Designing a minibinder against a Deinococcus S24 family peptidase

Target peptidase: MPIPLGFRRHGMFVVQADGDSMTLPDGSGITHGSLVLVHGRDVLTERGHCYAFRLDDGTLVLKRLNLYQGRPALHSDNPAYGPLLLDAGIRNLGRVYAYNVAGRGWVSSGYRGL

Starting binder, 94 residues: SNLIVVVVDIRDYDFDKVRKKLRKSHDKLKKKFREAAREILGELANEVEFLIMLDEDYVYVFPYAPVLAKLSKEEREEIVEKLRKILIKKLNEN

Predicted starting complex, target first:
């Protein structure tokens, strides 16, 4: 899915979430089809915060960076998805600032620990 | 054991100032890390990515690439020391 060109000002862009990896078990969080606001210049990672990453196969994912057994890993809020260890083929595309479920309004993305 | 990690305790620092400084210096700092790694890895340093991660207590630097698995313990320790010195210098700048 191409990123809408009108939202690339100052490194900010919007993507649409595909799937439920960042959906909490109670159905809250970033759900399938949510609009997600990403700051493409904000690539300094704060532990437990959500970022957009490009995987080595070109796939774009939304994940939280945290540790897994002492190693940096991409974590999902949905516990059905296990952590993915960080490797050299994975690129940080920027910090998720907010998301918007079904156009109901923008919710700030915040810290979530393990 | 394959993991090389630099950890600097920042609990006595102002977190907002550390975050702002590292964000501003992010790309330049990674470039310095690669230059330092080149002293040990030569051209293979171009294969290395660096993750800078922080929370309120620590700054972490994770160099990662398949080539790092081939390093001796002594080479890994040398890389850690070089990166730590660069990071500490950056954190203590006015």
């Amino acid at each position: 899915m191409p990123i809408p060109l009108g939202f690339r000002r100052h490194g900010m862009f919007v993507v649409q979430a595909d799937g439920d990896s960042m959906t909490l078990p109670d159905g809250s969080g970033i759900t399938h089809g949510s609009l997600v606001l990403v700051h493409g210049r904000d690539v300094l990672t704060e532990r437990g915060h959500c970022y957009a990453f490009r995987l080595d196969d070109g796939t774009l994912v939304l994940k939280r960076l945290n540790l897994y057994q002492g190693r940096p890993a991409l974590h999902s809020d949905n516990p059905a998805y296990g952590p993915l260890l960080l490797d050299a083929g994975i690129r940080n595309l920027g910090r998720v600032y907010a998301y918007n479920v079904a156009g109901r309004g923008w919710v700030s993305s915040g810290y979530r620990g393990l | 054991s394959n993991l090389i990690v630099v950890v600097v305790d920042i609990r006595d620092y102002d977190f907002d100032k550390v975050r702002k400084k590292l964000r501003k210096s992010h790309d330049k700092l990674k470039k310095k890390f690669r230059e330092a790694a080149r002293e040990i890895l030569g051209e293979l340093a171009n294969e290395v990515e660096f993750l800078i991660m922080l929370d309120e207590d620590y700054v972490y630097v994770f160099p990662y690439a398949p080539v790092l698995a081939k390093l001796s313990k002594e080479e890994r320790e040398e890389i850690v020391e070089k990166l730590r010195k660069i990071l500490i210098k950056k954190l203590n700048e006015n």

The site centers on the target's loop from D42 to R47, with strand residues L65, L67, R71 and P72 and a second loop around L86 to A88. The binder's second strand makes backbone hydrogen bonds to the first loop, while its first helix and third strand add side-chain contacts. All structures here, and all verdicts on whether binding rises, falls or holds, come from computation rather than measurement. Each trial makes substitutions in the template, the best design so far.

What do L to W at position 51, I to E at position 52, D to E at position 55 and F to I at position 62 do to binding? They weaken predicted binding greatly, and no reliable complex emerges. In the template, the binder's L51, I52 and F62 cover hydrophobic target residues, including L65, L44 and L67, while D55 pairs with the target's R47. Putting a charge against L44 is plausibly costly, but no one substitution can be blamed.

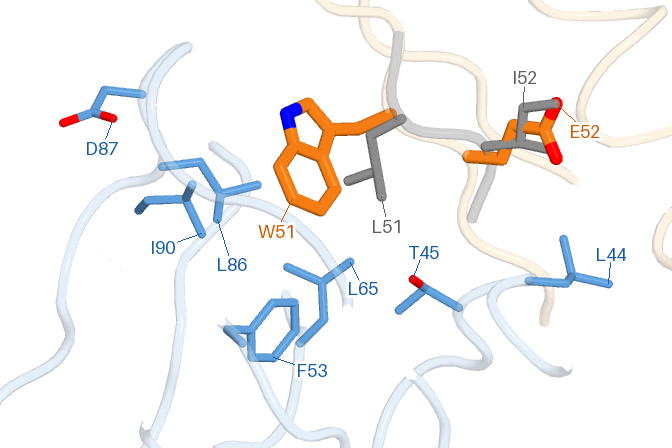
L to W at position 51 and I to E at position 52 near target L44, T45 and L65, with old side chains gray, new ones orange and target residues blue. Dashes in these pictures mark polar contacts in a single prediction; the text counts only contacts that most of the models share.

How would you rate L to W at position 54: helpful, harmful or neutral? It is predicted to hurt. This second-strand tryptophan keeps leucine's contacts with target L44 and E46 and its backbone bonds to T45 and R47. However, the binder's R19 loses its salt bridge to E46, and I52 loses a backbone bond to T45. The large ring probably crowds its neighbors.

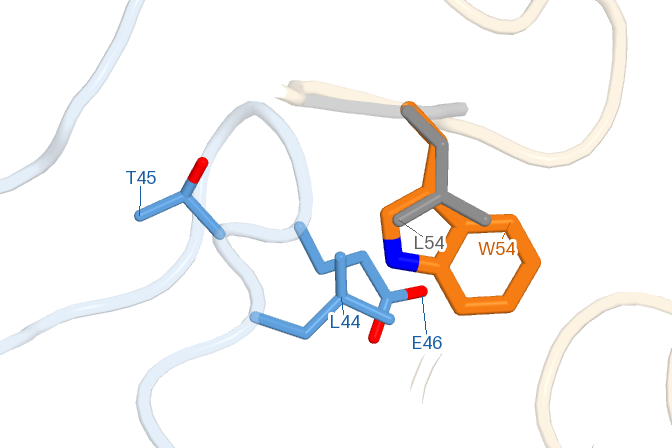
L to W at position 54, beside target L44, T45 and E46.

Do R to H at position 23, E to R at position 49 and D to Y at position 55 hurt or help? They hurt badly in the prediction, leaving the binder's placement uncertain. The original side chains form salt bridges with target D42, R91 and R47, respectively. Two replacements are essentially uncharged and the other reverses its charge, so lost charge pairing is a likely cause.

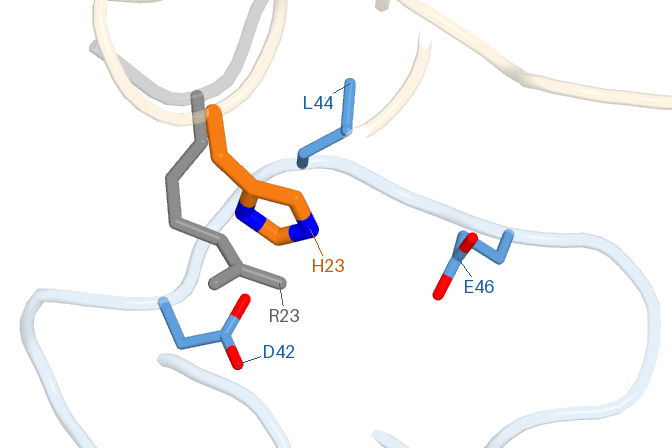
R to H at position 23, with target D42, L44 and E46.

Would the variant with L to Y at position 51 bind less well than the template? Yes, it is expected to bind less well. The binder's leucine rests among target T45, L65, P72 and L86. Tyrosine keeps only L86 of these, reaching instead to I90 and hydrogen bonding to the backbone of D87 and I90. The binder's Y64 gains contact with P72, but F62 comes off L67. The new hydrogen bonds apparently do not repay the disturbed packing.

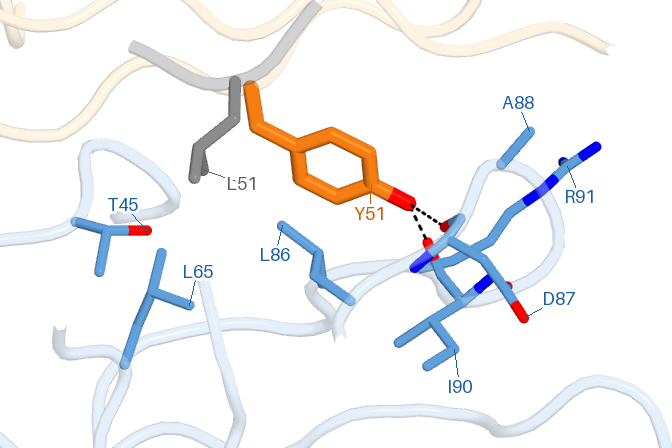
L to Y at position 51, among target T45, L65, L86, D87 and I90.

Is binding better after L to S at position 3, R to E at position 19, R to F at position 23 and L to F at position 51? No, predicted binding is much worse. Serine gives up the first strand's contact with target R71, while F51 retains leucine's partners. On the helix, F23 lies against target R41 and D42 without arginine's salt bridge, and E19 finds target R95 but sits near the like-charged E46. A poorer match to these acidic residues may explain much of the loss.

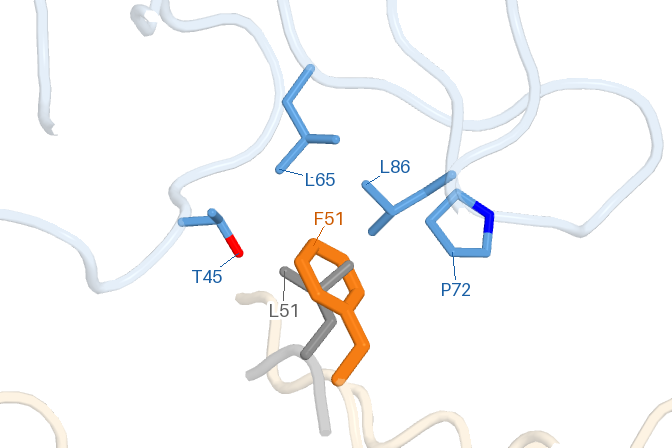
L to F at position 51, with target T45, L65, P72 and L86.

What happens to binding with R to I at position 19, R to Y at position 23 and E to A at position 49? Modelled binding falls steeply. The binder's I19 only grazes target L44 and E46, Y23 leans on D42, and A49 scarcely reaches A88. All three original salt bridges are gone, and the binder's L54 loses contact with E46. The uncharged replacements seem to offer little in return.

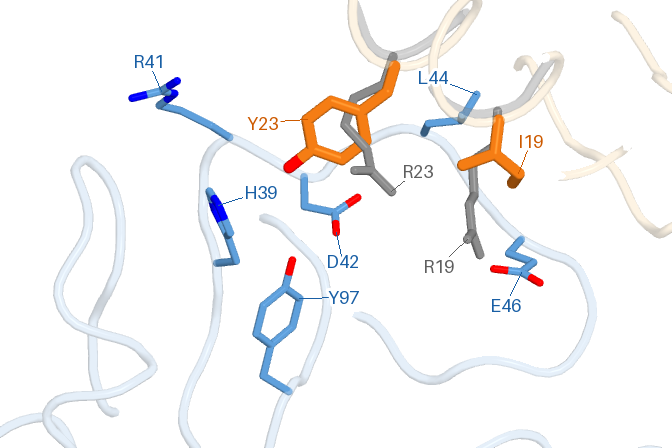
R to Y at position 23 and R to I at position 19, near target D42, L44 and E46.

Is Y to I at position 64 helpful, harmful or neutral? It is predicted to help. On the binder's third strand, isoleucine meets the same target residues as tyrosine: L86, D87 and A88. Meanwhile the binder's E49 loses contact with A88, and L51 with P72 and L86. A compact, branched side chain may suit this strand better, but the contacts do not explain the gain. This variant becomes the template.

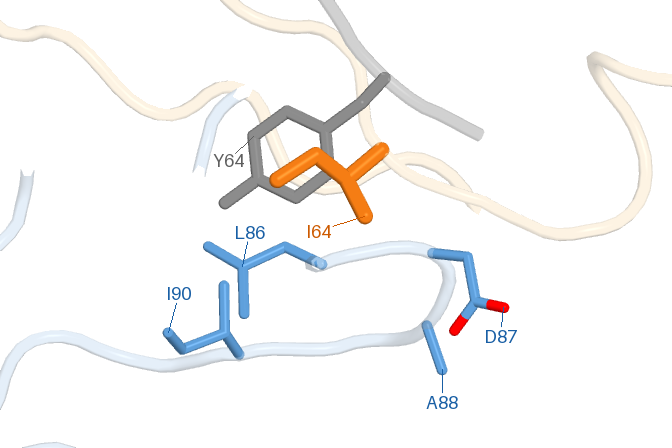
Y to I at position 64, beside target L86, D87 and A88.

Can you say whether A to G at position 65 hurts or helps? Neither, according to the prediction. This binder loop residue just brushes target D87 in either form, so its methyl group appears to matter little. The template keeps alanine.

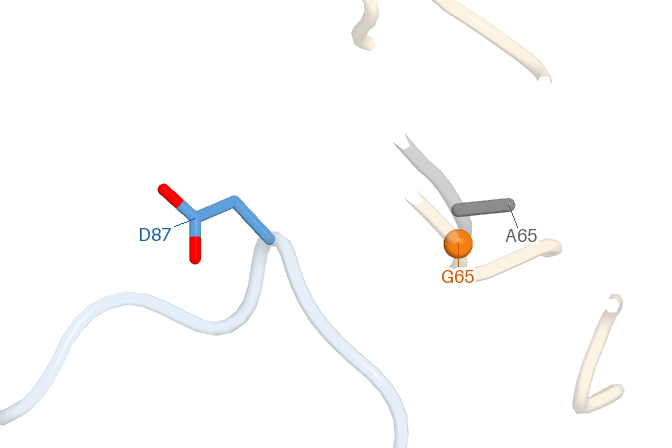
A to G at position 65, near target D87.

Would S to D at position 1, S to A at position 25, K to R at position 31 and E to L at position 49 make the binder weaker than the template? No, it is expected to bind better. The binder's D1 turns a glancing contact with target R71 into a salt bridge. L49 settles against target A88, where glutamate had only skimmed G89 and I90. Helix positions 25 and 31 stay clear of the target. The new contacts may outweigh those lost, between binder L54 and target L44, Y60 and R47, and I64 and A88. Credit belongs to the group, and all four substitutions enter the template.

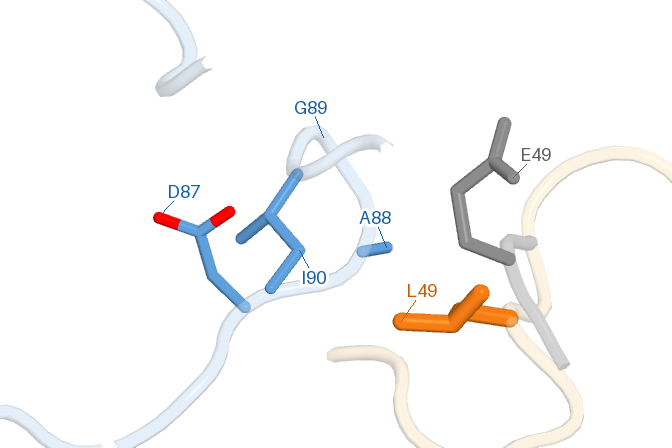
E to L at position 49, with target A88, G89 and I90.

Does binding improve after R to N at position 19, I to W at position 52 and F to R at position 62? No, computed binding is far weaker, and the binder shifts on the target. The original residues engage target E46, L44, T45, L67 and P72, whereas none of the replacements holds a lasting contact. The binder's D1, L22 and H26 also lose partners. Arginine is probably a poor match for the nonpolar L67 and P72 surface, though its effect is not isolated.

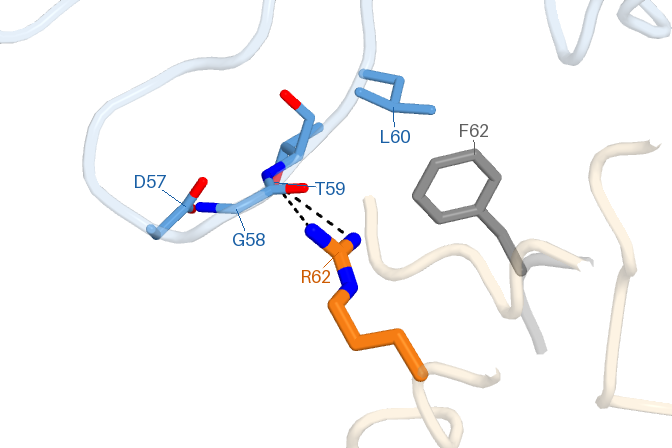
F to R at position 62, with the old binder overlaid on the new pose and target D57, G58, T59 and L60 shown.

What do H to Y at position 26, L to Y at position 54, D to E at position 55 and F to M at position 62 do to binding? They weaken it sharply in the prediction. The binder's Y26 still covers target V43 and L44, E55 still pairs with R47, and Y54 adds contacts with L44 and T45. Y60 even regains its hydrogen bond to R47. But M62 reaches only P72, missing L67, and binder R19 loses E46. That last loss also accompanies tryptophan at position 54, again suggesting crowding.

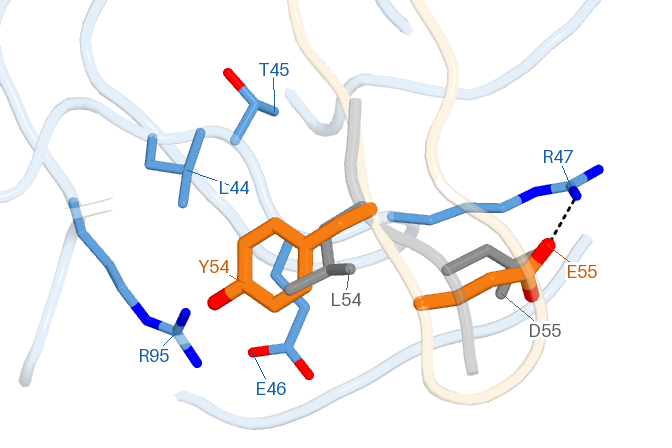
L to Y at position 54 and D to E at position 55, along target L44 to R47.

How would you rate D to G at position 12, L to I at position 49, Y to G at position 58 and A to G at position 65? Neutral, as modelled. Binder positions 12 and 58 have no stable target partner, isoleucine meets target A88 as leucine does, and position 65 stays at the fringe. The interface changes little, and the template stands.

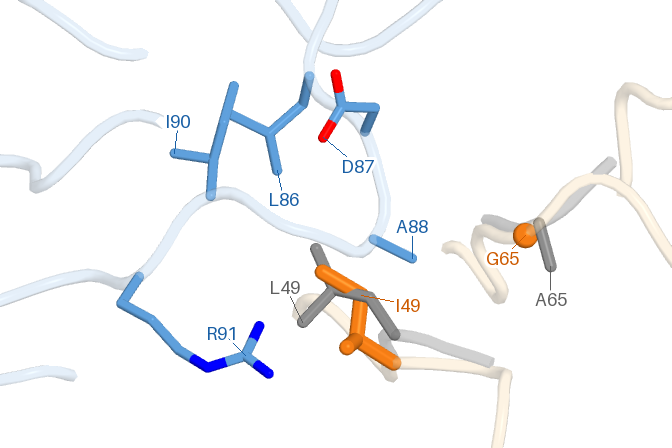
L to I at position 49 and A to G at position 65, near target D87 and A88.

Do R to H at position 19, R to M at position 23 and L to A at position 54 hurt or help? They are predicted to hurt. The binder's H19 and M23 both touch target L44, but the salt bridges to E46 and D42 disappear. A54 keeps its backbone bonds yet no longer reaches E46, and binder H26 loses V43. New contacts from binder F15 to E46 and Y60 to R47 seem insufficient compensation.

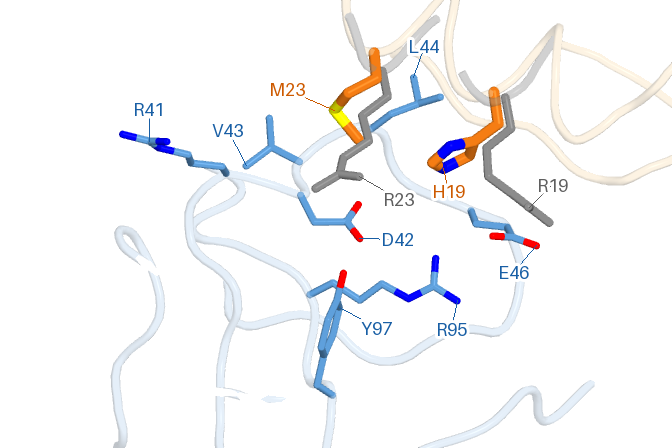
R to M at position 23 and R to H at position 19, with target D42, L44 and E46.

Would the variant with L to P at position 22, R to Y at position 23, E to D at position 47 and I to T at position 52 bind less well than the template? Yes, far less well by prediction, with no dependable binding position. The binder's L22, R23 and I52 all surround target L44, and R23 also pairs with D42, while binder E47 only skims A88. Proline may disrupt the first helix just as threonine reduces the hydrophobic cover over L44.

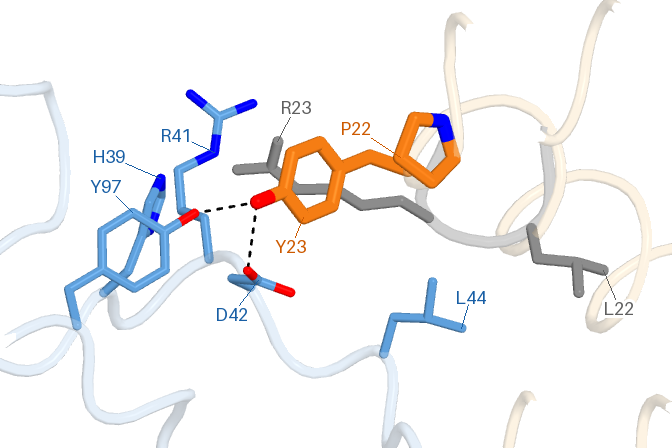
R to Y at position 23 and L to P at position 22, near target D42 and L44.

Is binding better after D to N at position 57, P to A at position 63 and A to G at position 65? Yes, predicted binding is better. Binder positions 57 and 63 have no persistent target contact before or after, and position 65 still only grazes A88. The binder's Y60 recovers its hydrogen bond to R47, but it also does so in weaker variants, so contacts alone do not explain the result. Replacing proline might steady the third strand. All three substitutions join the template.

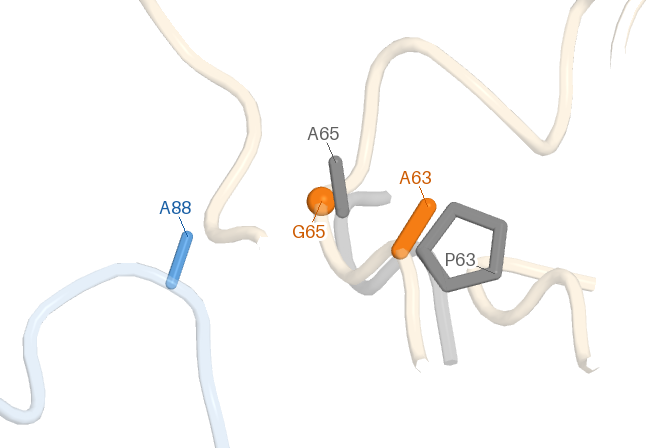
A to G at position 65 and P to A at position 63, with target A88.

What do L to F at position 54, D to F at position 55, Y to W at position 60 and I to P at position 64 do to binding? They greatly reduce expected binding. The binder's F54 touches target L44 instead of E46 and loses the backbone bond to T45. F55 lies against R47 without a salt bridge, and W60 lets go of R47 and L67. P64 only brushes L86, and binder R19 comes near the like-charged target R95. Stripping R47 of its polar side-chain partners probably contributes.

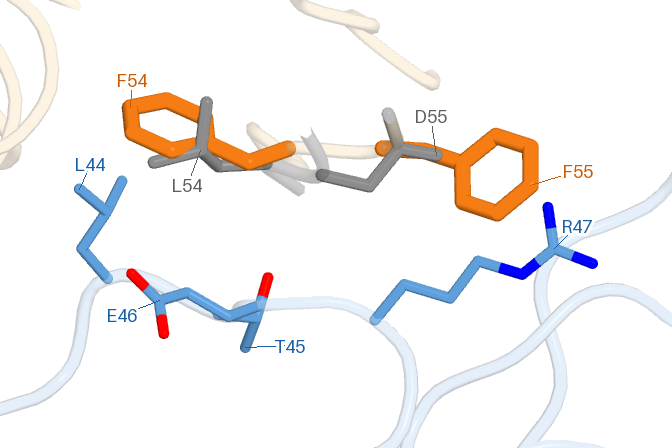
L to F at position 54 and D to F at position 55, beside target L44 to R47.

The best design overall carries D1, A25, R31, L49, N57, A63, I64 and G65. It is predicted to bind far better than the starting binder, with a confidently modelled interface.

Final binder: DNLIVVVVDIRDYDFDKVRKKLRKAHDKLKRKFREAAREILGELANEVLFLIMLDENYVYVFAIGPVLAKLSKEEREEIVEKLRKILIKKLNEN

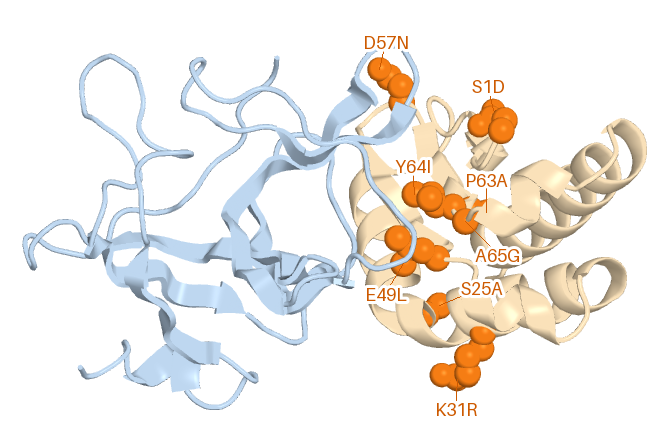
The final complex, with the target pale blue, the binder pale orange and side chains that differ from the start shown as orange spheres.

The predictions favor a binder whose second strand pairs with the backbone of target T45 and R47 through positions 52 and 54. Around it they favor complementary charges: binder R19 for target E46, R23 for D42, D55 for R47 and D1 for R71, with Y60 also hydrogen bonding to R47. Binder L22, H26 and I52 cover target L44, while L51, M53, F62 and L3 share the surface of L65, L67 and P72. At the loop from L86 to A88, the favored binder residues are aliphatic: isoleucine at 64, and leucine or isoleucine at 49.

The predictions disfavor tyrosine at binder position 51 and tryptophan at 54, each harmful alone. Every variant that replaces R19, R23, I52, D55 or F62 also fares worse, although always with other substitutions present. Those residues are best kept, whereas positions 12, 58 and 65 appear tolerant of change.